# Mutants of an antibody Fv against a putative prophage transcriptional regulator

The target is a putative prophage transcriptional regulator from Pseudomonadota, and the sequence used here may be a single domain of it. The site consists of several helical stretches and the loops beside them, and it mixes charged and nonpolar side chains.

Target sequence: MQKSTGMRLKEERERLKLSQEAFGNIGGVKKLAQHKYEKDERAPDSNYLAALSLAGVDILYVLTGRRSPPPGEVFAESEEEKKLLENYRAIDSAARLNIQAVGDAFAKSQSALKVCKKIG

Starting Fv: VH: QVQLVQSGAEVKKPGASVKVSCKASGYNFTKGRINWMRQAPGQGLEWMGWILPVSGDTTYADKFQGRVTFTLDTSISTAYMELSRLRSDDTAVYYCARRPLTRPTLLAYWGQGTLVTVSS VL: DVVMTQSPLSLPVTLGQPASISCRSSQSLLDTFGNIDLHWYLQKPGQSPQLLIYLASNWASGVPDRFSGSGSGTDFTLKISRVEAEDVGVYYCMQDVQDPLTFGQGTKLEIK

In silico complex, binder last:
Amino acid sequence: MQKSTGMRLKEERERLKLSQEAFGNIGGVKKLAQHKYEKDERAPDSNYLAALSLAGVDILYVLTGRRSPPPGEVFAESEEEKKLLENYRAIDSAARLNIQAVGDAFAKSQSALKVCKKIG
Amino acid sequence: QVQLVQSGAEVKKPGASVKVSCKASGYNFTKGRINWMRQAPGQGLEWMGWILPVSGDTTYADKFQGRVTFTLDTSISTAYMELSRLRSDDTAVYYCARRPLTRPTLLAYWGQGTLVTVSS
Amino acid sequence: DVVMTQSPLSLPVTLGQPASISCRSSQSLLDTFGNIDLHWYLQKPGQSPQLLIYLASNWASGVPDRFSGSGSGTDFTLKISRVEAEDVGVYYCMQDVQDPLTFGQGTKLEIK
């Protein structure tokens, strides 16, 4: 069964663990309007979608079914980084800790090098 | 380096009100819910509710409805919790904690706690 | 409200020995995405709670692999394979499948 725009909008609201009232308020609408959007009884306008996007809702997913990269403070910027993240998610906890330790060691080494250059 | 810094300890008499501040840094203040919890001496954790900085929406646990108010000052990235008509059983450490808006299952960043003592 | 029940409430352990903490919920914590909305926190003496395990079995940042979480439905377990002195404190399970967020009563882990 293909998900409708309203179904994907509901899915995003539930992912954020927000009530229809709280989620609708982000987009500048009341609970009833939000309910109608989720039931595909009314289409939301661009101002609503823009407000949700600015708050971190995956509007590309809502409109197209195609997910954006997860919003956050750090995200994959390249196919190389995406591949590394996919591999990391596929391995067990012991292996994840090893990858983290290696990453920390290299980052610490490069940070120290940058500090030395800055002091010159 | 998400950081939540709370106001200092308070001593209040029964019937008074207290207002605890929670100053956030290290992230975009509008991109996360501020949850409030409390912990009476020697006891467990109790959720009081949350405020959503992007919209100002609040949810209060039923136990506190009518006595607690959450507010914001977004210009200084600060959330406030005010509890009125204090009783001796309101003596507790009060915590604020950030829940990322787009990752609501990661309640990982807690303030240091604010001890409120209500003495007869 | 979802009731979270922990056992034991007091857990004295010899250094280097394993420890196990149980948490039971009054209803399923499985959300509509297939995630188990159960999280574990450690509150060390004099500190704020810190997240250890999220979504039943995933490590929070910086958490050693001697901690592990498991379970499904309404029954969950936190295990520590070898208890260290720094593990002393009170452990809480917490659910966020629905508001209000609720915590277990806490399990005080001590070195005997």
């Amino acid at each position: 069964m293909q998900k409708s725009t309203g179904m994907r909008l509901k899915e995003e609201r539930e992912r954020l663990k927000l009530s229809q009232e709280a989620f609708g308020n982000i987009g500048g609408v009341k609970k009833l309007a939000q309910h109608k959007y989720e039931k595909d009884e009314r289409a939301p306008d661009s101002n609503y979608l823009a407000a949700l996007s600015l708050a971190g809702v995956d509007i590309l997913y809502v409109l197209t079914g195609r997910r954006s990269p997860p919003p956050g403070e750090v995200f994959a910027e390249s196919e190389e980084e995406k591949k590394l993240l996919e591999n990391y998610r596929a391995i067990d906890s012991a292996a994840r800790l090893n990858i983290q330790a290696v990453g920390d060691a290299f980052a610490k080494s490069q940070s120290a090098l940058k500090v030395c250059k800055k002091i010159g | 380096q998400v950081q939540l810094v709370q106001s200092g300890a308070e001593v209040k008499k029964p019937g008074a009100s207290v207002k605890v501040s929670c100053k956030a840094s290290g992230y975009n203040f509008t991109k996360g819910r501020i949850n409030w919890m409390r912990q009476a001496p020697g006891q467990g954790l109790e959720w009081m509710g949350w405020i959503l900085p992007v919209s100002g929406d609040t949810t209060y646990a039923d136990k506190f409805q009518g006595r607690v108010t959450f507010t914001l000052d977004t210009s200084i990235s600060t959330a406030y919790m005010e509890l009125s008509r204090l009783r001796s059983d309101d003596t507790a450490v009060y915590y604020c904690a950030r829940r990322p808006l787009t990752r609501p299952t990661l309640l990982a960043y807690w303030g240091q706690g604010t001890l409120v003592t209500v003495s007869s | 409200d979802v009731v979270m029940t922990q056992s034991p409430l007091s857990l004295p352990v010899t250094l280097g020995q394993p420890a196990s903490i149980s948490c039971r919920s009054s209803q399923s914590l499985l959300d509509t995405f297939g995630n188990i909305d159960l999280h574990w926190y450690l509150q060390k003496p004099g500190q704020s709670p810190q997240l250890l395990i999220y979504l039943a079995s995933n490590w929070a940042s910086g958490v050693p692999d001697r901690f592990s979480g498991s379970g499904s439905g309404t029954d969950f377990t936190l295990k520590i394979s070898r208890v260290e002195a720094e593990d002393v404190g009170v452990y809480y399970c917490m659910q966020d499948v629905q508001d209000p967020l609720t915590f277990g009563q806490g399990t005080k882990l001590e070195i005997k």

Every structure and outcome here is a computed prediction, and none comes from an experiment. Binder residues are marked HC (heavy chain) or LC (light chain), and unmarked residues belong to the target. Numbering runs sequentially along each chain and follows no antibody scheme. Each mutant is made from the best design so far, called the template, and compared with it.

In the starting model, HC R33 hydrogen-bonds to the backbone of L16 and K17, and LC D37 forms a salt bridge with K17. CDR-H2 covers N25 and I26, CDR-H3 lies across R15, L16, A55 and G56, and LC F33 rests against E11, E14 and R15.

## The heavy-chain loops and CDR-L3

HC T102->V leaves predicted affinity about level, so the template is unchanged. The pose shifts, yet valine keeps threonine's backbone hydrogen bond to R15 and its contacts with L16, G56 and P71. The two side chains are similar in shape, which suggests that the hydroxyl adds little.

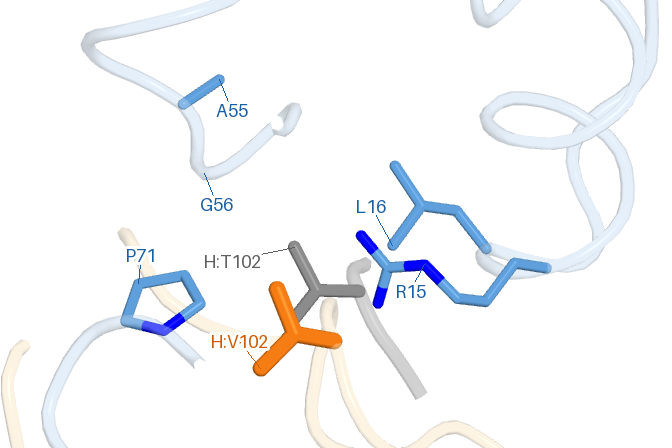
HC T102->V is shown with the old side chain in gray, the new one in orange, and target R15, L16, A55, G56 and P71 in blue. Here and below, any dashes link polar atoms that lie close in one sampled model; only those that persist from model to model count as bonds in the text.

HC D57->I with LC D96->K comes out behind in the prediction. In the template, HC D57 hydrogen-bonds to N25, and LC D96 makes a backbone hydrogen bond to K17. Isoleucine's side chain cannot hydrogen-bond, and lysine may repel K17, but the mutant has no reliable pose against which to check either idea.

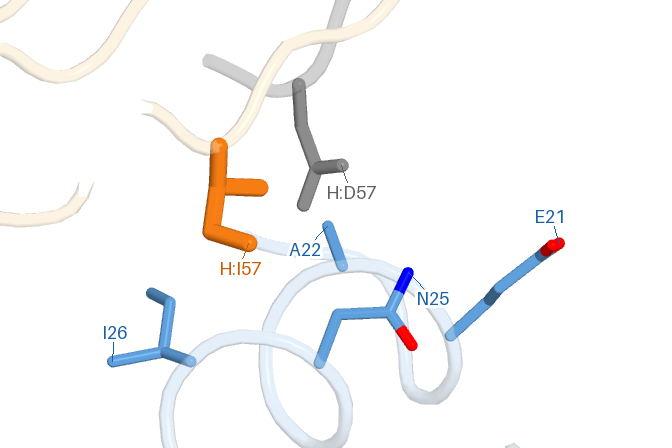
HC D57->I is shown with target E21, A22, N25 and I26.

With HC R33->M and HC L101->M together, predicted affinity rises sharply, and this mutant becomes the template. HC M33 still touches L18 but gives up arginine's hydrogen bonds. Where HC L101 touched A55, the longer, flexible HC M101 lies against L16 and G56 and makes a backbone hydrogen bond to R15. The pose shifts, bringing HC K31 onto A55, HC L52 onto L18, and HC R103 into a salt bridge with E12. This mutant alone cannot divide the credit between its mutations.

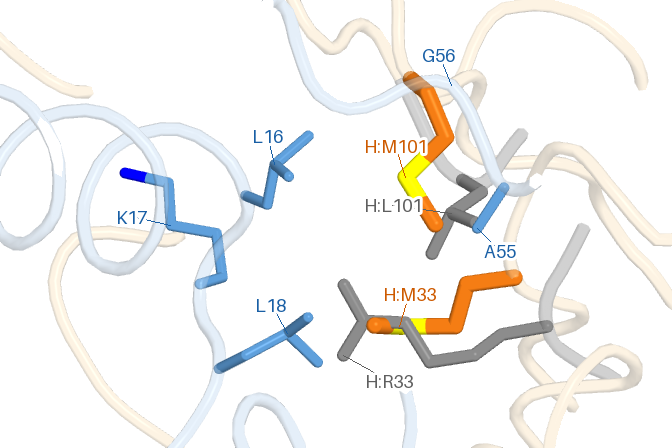
HC L101->M and HC R33->M are shown with target L16, K17, L18, A55 and G56.

LC D96->L makes predicted affinity fall steeply. The backbone hydrogen bond to K17 disappears, and leucine only grazes that residue. The Fv moves, and although LC D31 gains a salt bridge with K17, HC K31 leaves A55, HC M33 leaves L18 and HC M101 leaves G56. The aspartate may help set how the whole Fv sits.

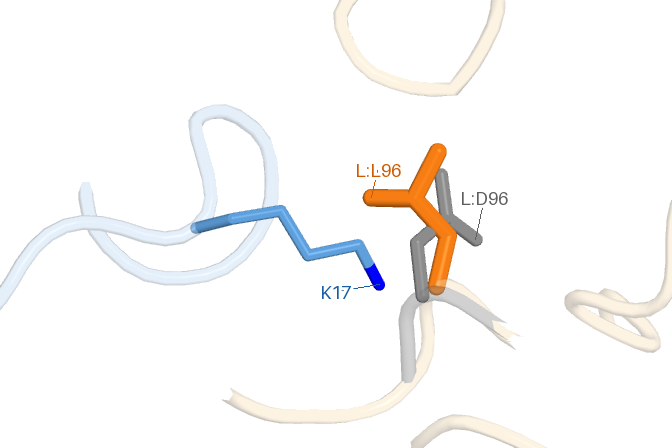
LC D96->L is shown with target K17, the old binder overlaid on the new pose.

Predicted affinity falls with HC R99->Q. Arginine only brushes K17, and glutamine only brushes L16. Elsewhere, HC R103 no longer rests on D58, HC T105 leaves L16, and LC T32 loses its hydrogen bond to E14, so the arginine may support the surrounding loops.

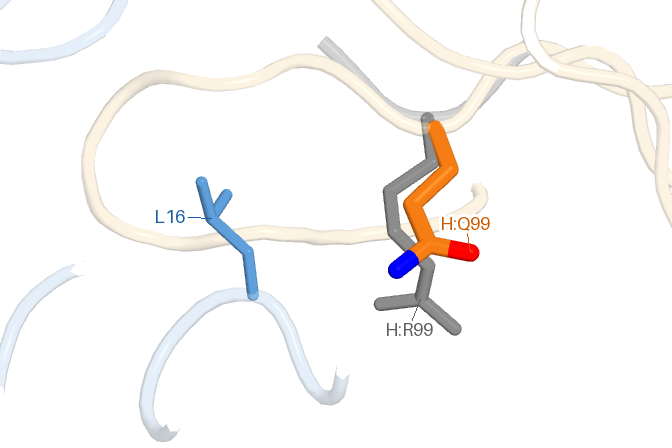
HC R99->Q is shown with target L16, the old binder overlaid on the new pose.

The pair HC V54->L and HC P100->L comes out far behind in the prediction. HC V54 sits against I26 and A55, whereas the larger leucine meets target L54 and A55. HC P100 hardly reaches L16, and its replacement makes no lasting contact. In the altered pose, HC R99 approaches the like-charged K17 and HC K31 leaves A55. Extra bulk, the loss of proline's rigidity, or both could be responsible.

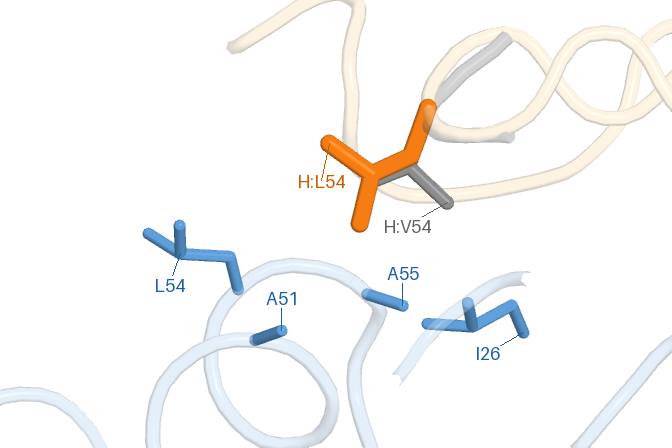
HC V54->L is shown with target I26, A51, L54 and A55, the old binder overlaid on the new pose.

## CDR-L1 and CDR-H1

LC F33->L comes out ahead in the prediction and is carried forward. Leucine lies against E11 and R15 just as phenylalanine does in the template, so the contacts do not explain the gain. A smaller aliphatic group may fit better along those side chains' carbon stems.

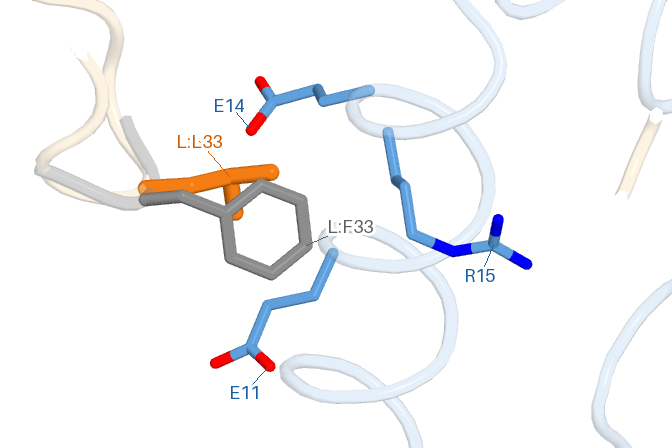
LC F33->L is shown with target E11, E14 and R15, the old binder overlaid on the new pose.

HC M33->R, a return to the starting residue, raises predicted affinity and enters the template. Arginine keeps the L18 contact and restores the hydrogen bonds to the backbone of L16 and K17, which methionine's side chain cannot donate. These apparently outweigh what the shifted pose costs: HC L52 leaves L18, and HC T105 leaves R15. The result also suggests that HC L101->M drove the earlier paired gain.

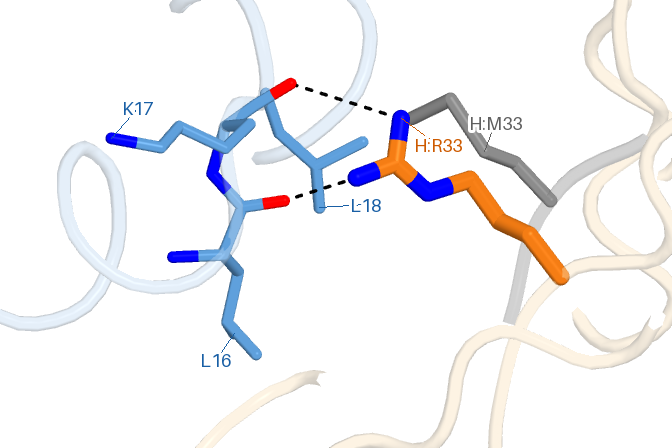
HC M33->R is shown with target L16, K17 and L18.

HC K31->L brings a large fall in predicted affinity. Lysine spans A55 and G56, while leucine reaches only A55. As the pose moves, HC M101 loses G56 and its backbone bond to R15, and HC R103 loses its salt bridge with E12. Lysine's reach may help keep neighboring CDR-H3 seated.

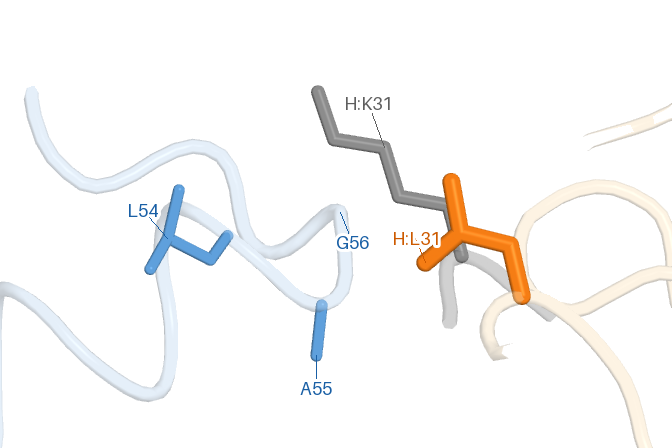
HC K31->L is shown with target L54, A55 and G56.

## CDR-L2 and CDR-L3

The LC S61->D mutant trails the template by a wide margin in the prediction. Neither side chain has a persistent target contact, and the only loss is between HC K31 and G56. The contacts do not account for so large an effect.

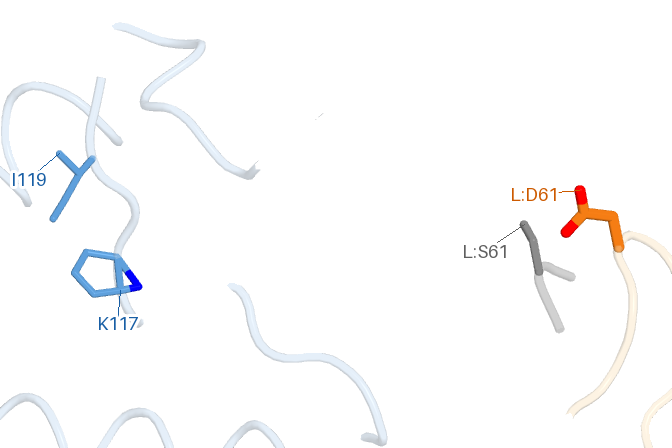
LC S61->D is shown with target K117 and I119.

With LC D96->Y, predicted affinity drops sharply. In this template the aspartate only skims K17, as does tyrosine. However, HC R103 loses its salt bridge with D58, and HC K31 slips off G56, suggesting an indirect effect on the heavy-chain loops.

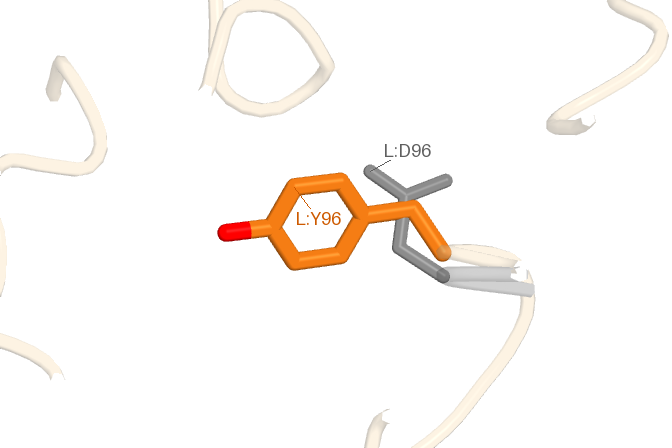
LC D96->Y is shown with the old binder overlaid on the new pose and no target residue near enough to draw.

## CDR-H3 and the loops around it

HC D57->L combined with HC R103->F lands far behind in the prediction. Leucine trades the hydrogen bond to N25 for contact with A22, although HC S55 picks up a bond to N25. HC R103 forms salt bridges with E12 and D58 despite lying near the positive R15 and R67, whereas phenylalanine only rests on R15. HC T102 also loses its backbone bond to R15. Both mutations remove polar interactions, and their costs cannot be separated.

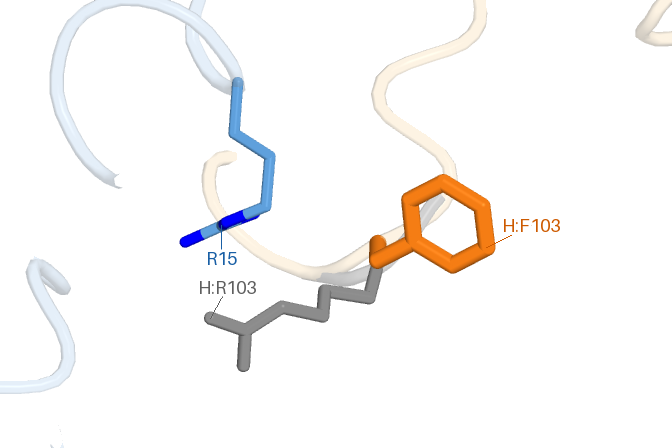
HC R103->F is shown with target R15, the old binder overlaid on the new pose.

For HC M101->E with LC D31->Q, predicted affinity falls a long way. In the template, HC M101 lies against L16 and G56, and LC D31 forms a salt bridge with K17. The mutant's pose is too uncertain to interpret. A charge on a nonpolar patch and a missing partner for K17 are both plausible causes.

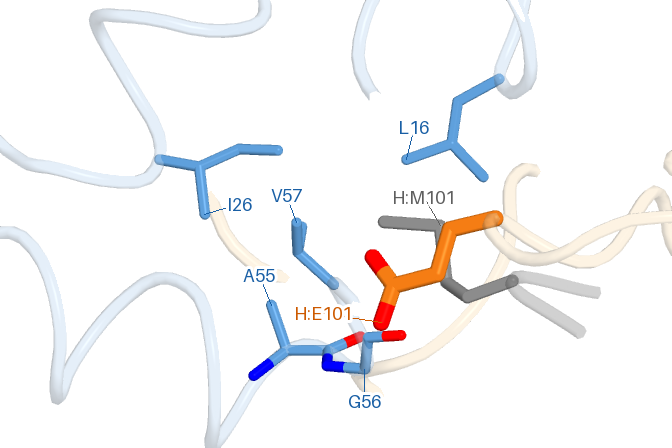
HC M101->E is shown with target L16, I26, A55, G56 and V57, the mutant overlaid on the template's pose.

Together, HC R33->M and HC R103->Y lower predicted affinity greatly. Methionine keeps L18 but loses the bonds to the target backbone, and tyrosine keeps R15 but loses the salt bridges with E12 and D58. The LC D31 bridge to K17 also breaks. Methionine at HC 33 has already ranked below arginine, so tyrosine need not account for the whole fall.

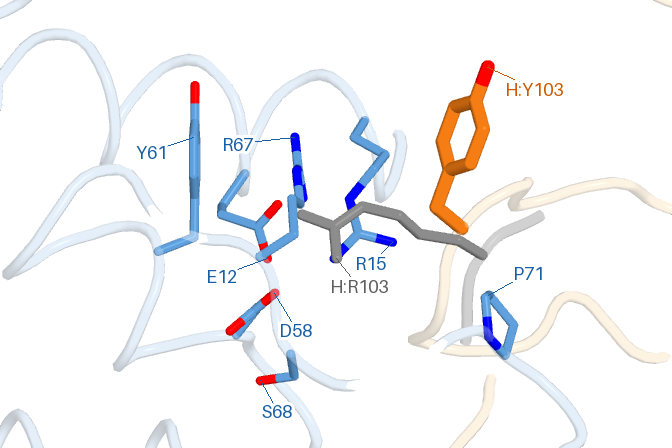
HC R103->Y is shown with target E12, R15, D58, Y61, R67, S68 and P71.

LC D96->G comes out far behind in the prediction. Glycine, like aspartate, scarcely meets K17, but the pose shifts and HC R103 loses its bridges to E12 and D58. Since leucine, tyrosine and glycine all fare badly, size alone is an unlikely explanation. Aspartate's charge or its influence on loop shape may be what matters.

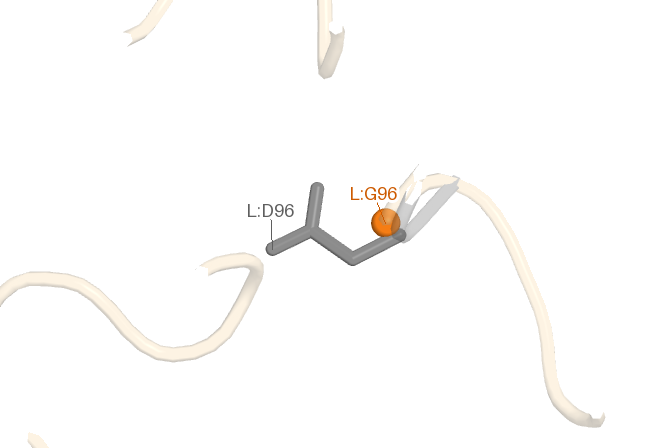
LC D96->G is shown with the old binder overlaid on the new pose and no target residue within drawing range.

Predicted affinity falls steeply with HC M101->I. Isoleucine retains the backbone bond to R15 and the contacts with L16 and G56, and only the packing of HC R103 against D58 is lost. That explains little, though an unbranched chain may fit here better than isoleucine or the original leucine.

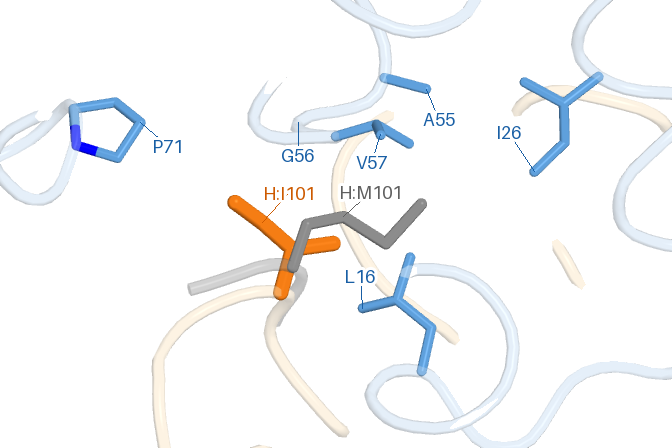
HC M101->I is shown with target L16, I26, A55, G56, V57 and P71.

## The whole interface

The best design of the series carries HC L101->M and LC F33->L, with HC R33 as it was at the start. It comes out far ahead of the starting Fv in the prediction, and its interface is modelled with confidence.

Final Fv: VH: QVQLVQSGAEVKKPGASVKVSCKASGYNFTKGRINWMRQAPGQGLEWMGWILPVSGDTTYADKFQGRVTFTLDTSISTAYMELSRLRSDDTAVYYCARRPMTRPTLLAYWGQGTLVTVSS VL: DVVMTQSPLSLPVTLGQPASISCRSSQSLLDTLGNIDLHWYLQKPGQSPQLLIYLASNWASGVPDRFSGSGSGTDFTLKISRVEAEDVGVYYCMQDVQDPLTFGQGTKLEIK

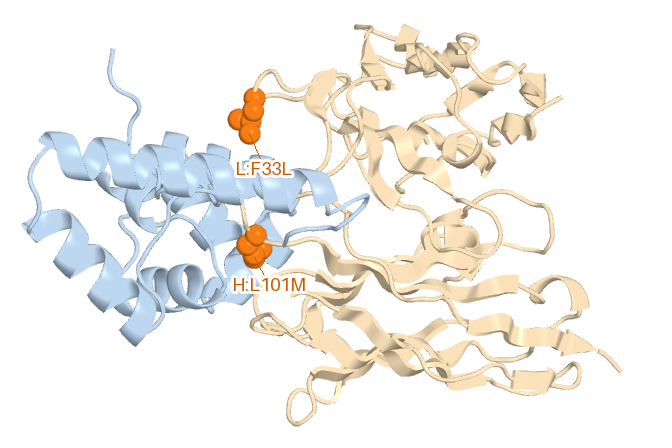
The final complex is shown with the target in pale blue, the binder in pale orange, and the side chains changed by HC L101->M and LC F33->L as orange spheres.

The predictions favor a flexible, nonpolar methionine at HC 101 against L16 and G56, with backbone hydrogen bonds from HC 101 and HC 102 to R15. Around this center they favor arginine at HC 33 for the backbone of L16 and K17, lysine at HC 31 across A55 and G56, and leucine over phenylalanine at LC 33. Threonine and valine do about equally well at HC 102 in the starting design.

Evidence from paired mutations, which is less certain, supports arginine at HC 103 for E12 and D58, aspartate at HC 57 for N25, a compact valine at HC 54 and proline at HC 100. It also supports aspartate at LC 31, which joins the untested LC D37 in pairing with K17.

The predictions disfavor swapping the charged contact residues for nonpolar or aromatic ones, and placing a branched side chain at HC 101. They also favor leaving LC D96, LC S61 and HC R99 alone: these make little or no direct contact, yet every replacement tried lowers predicted affinity.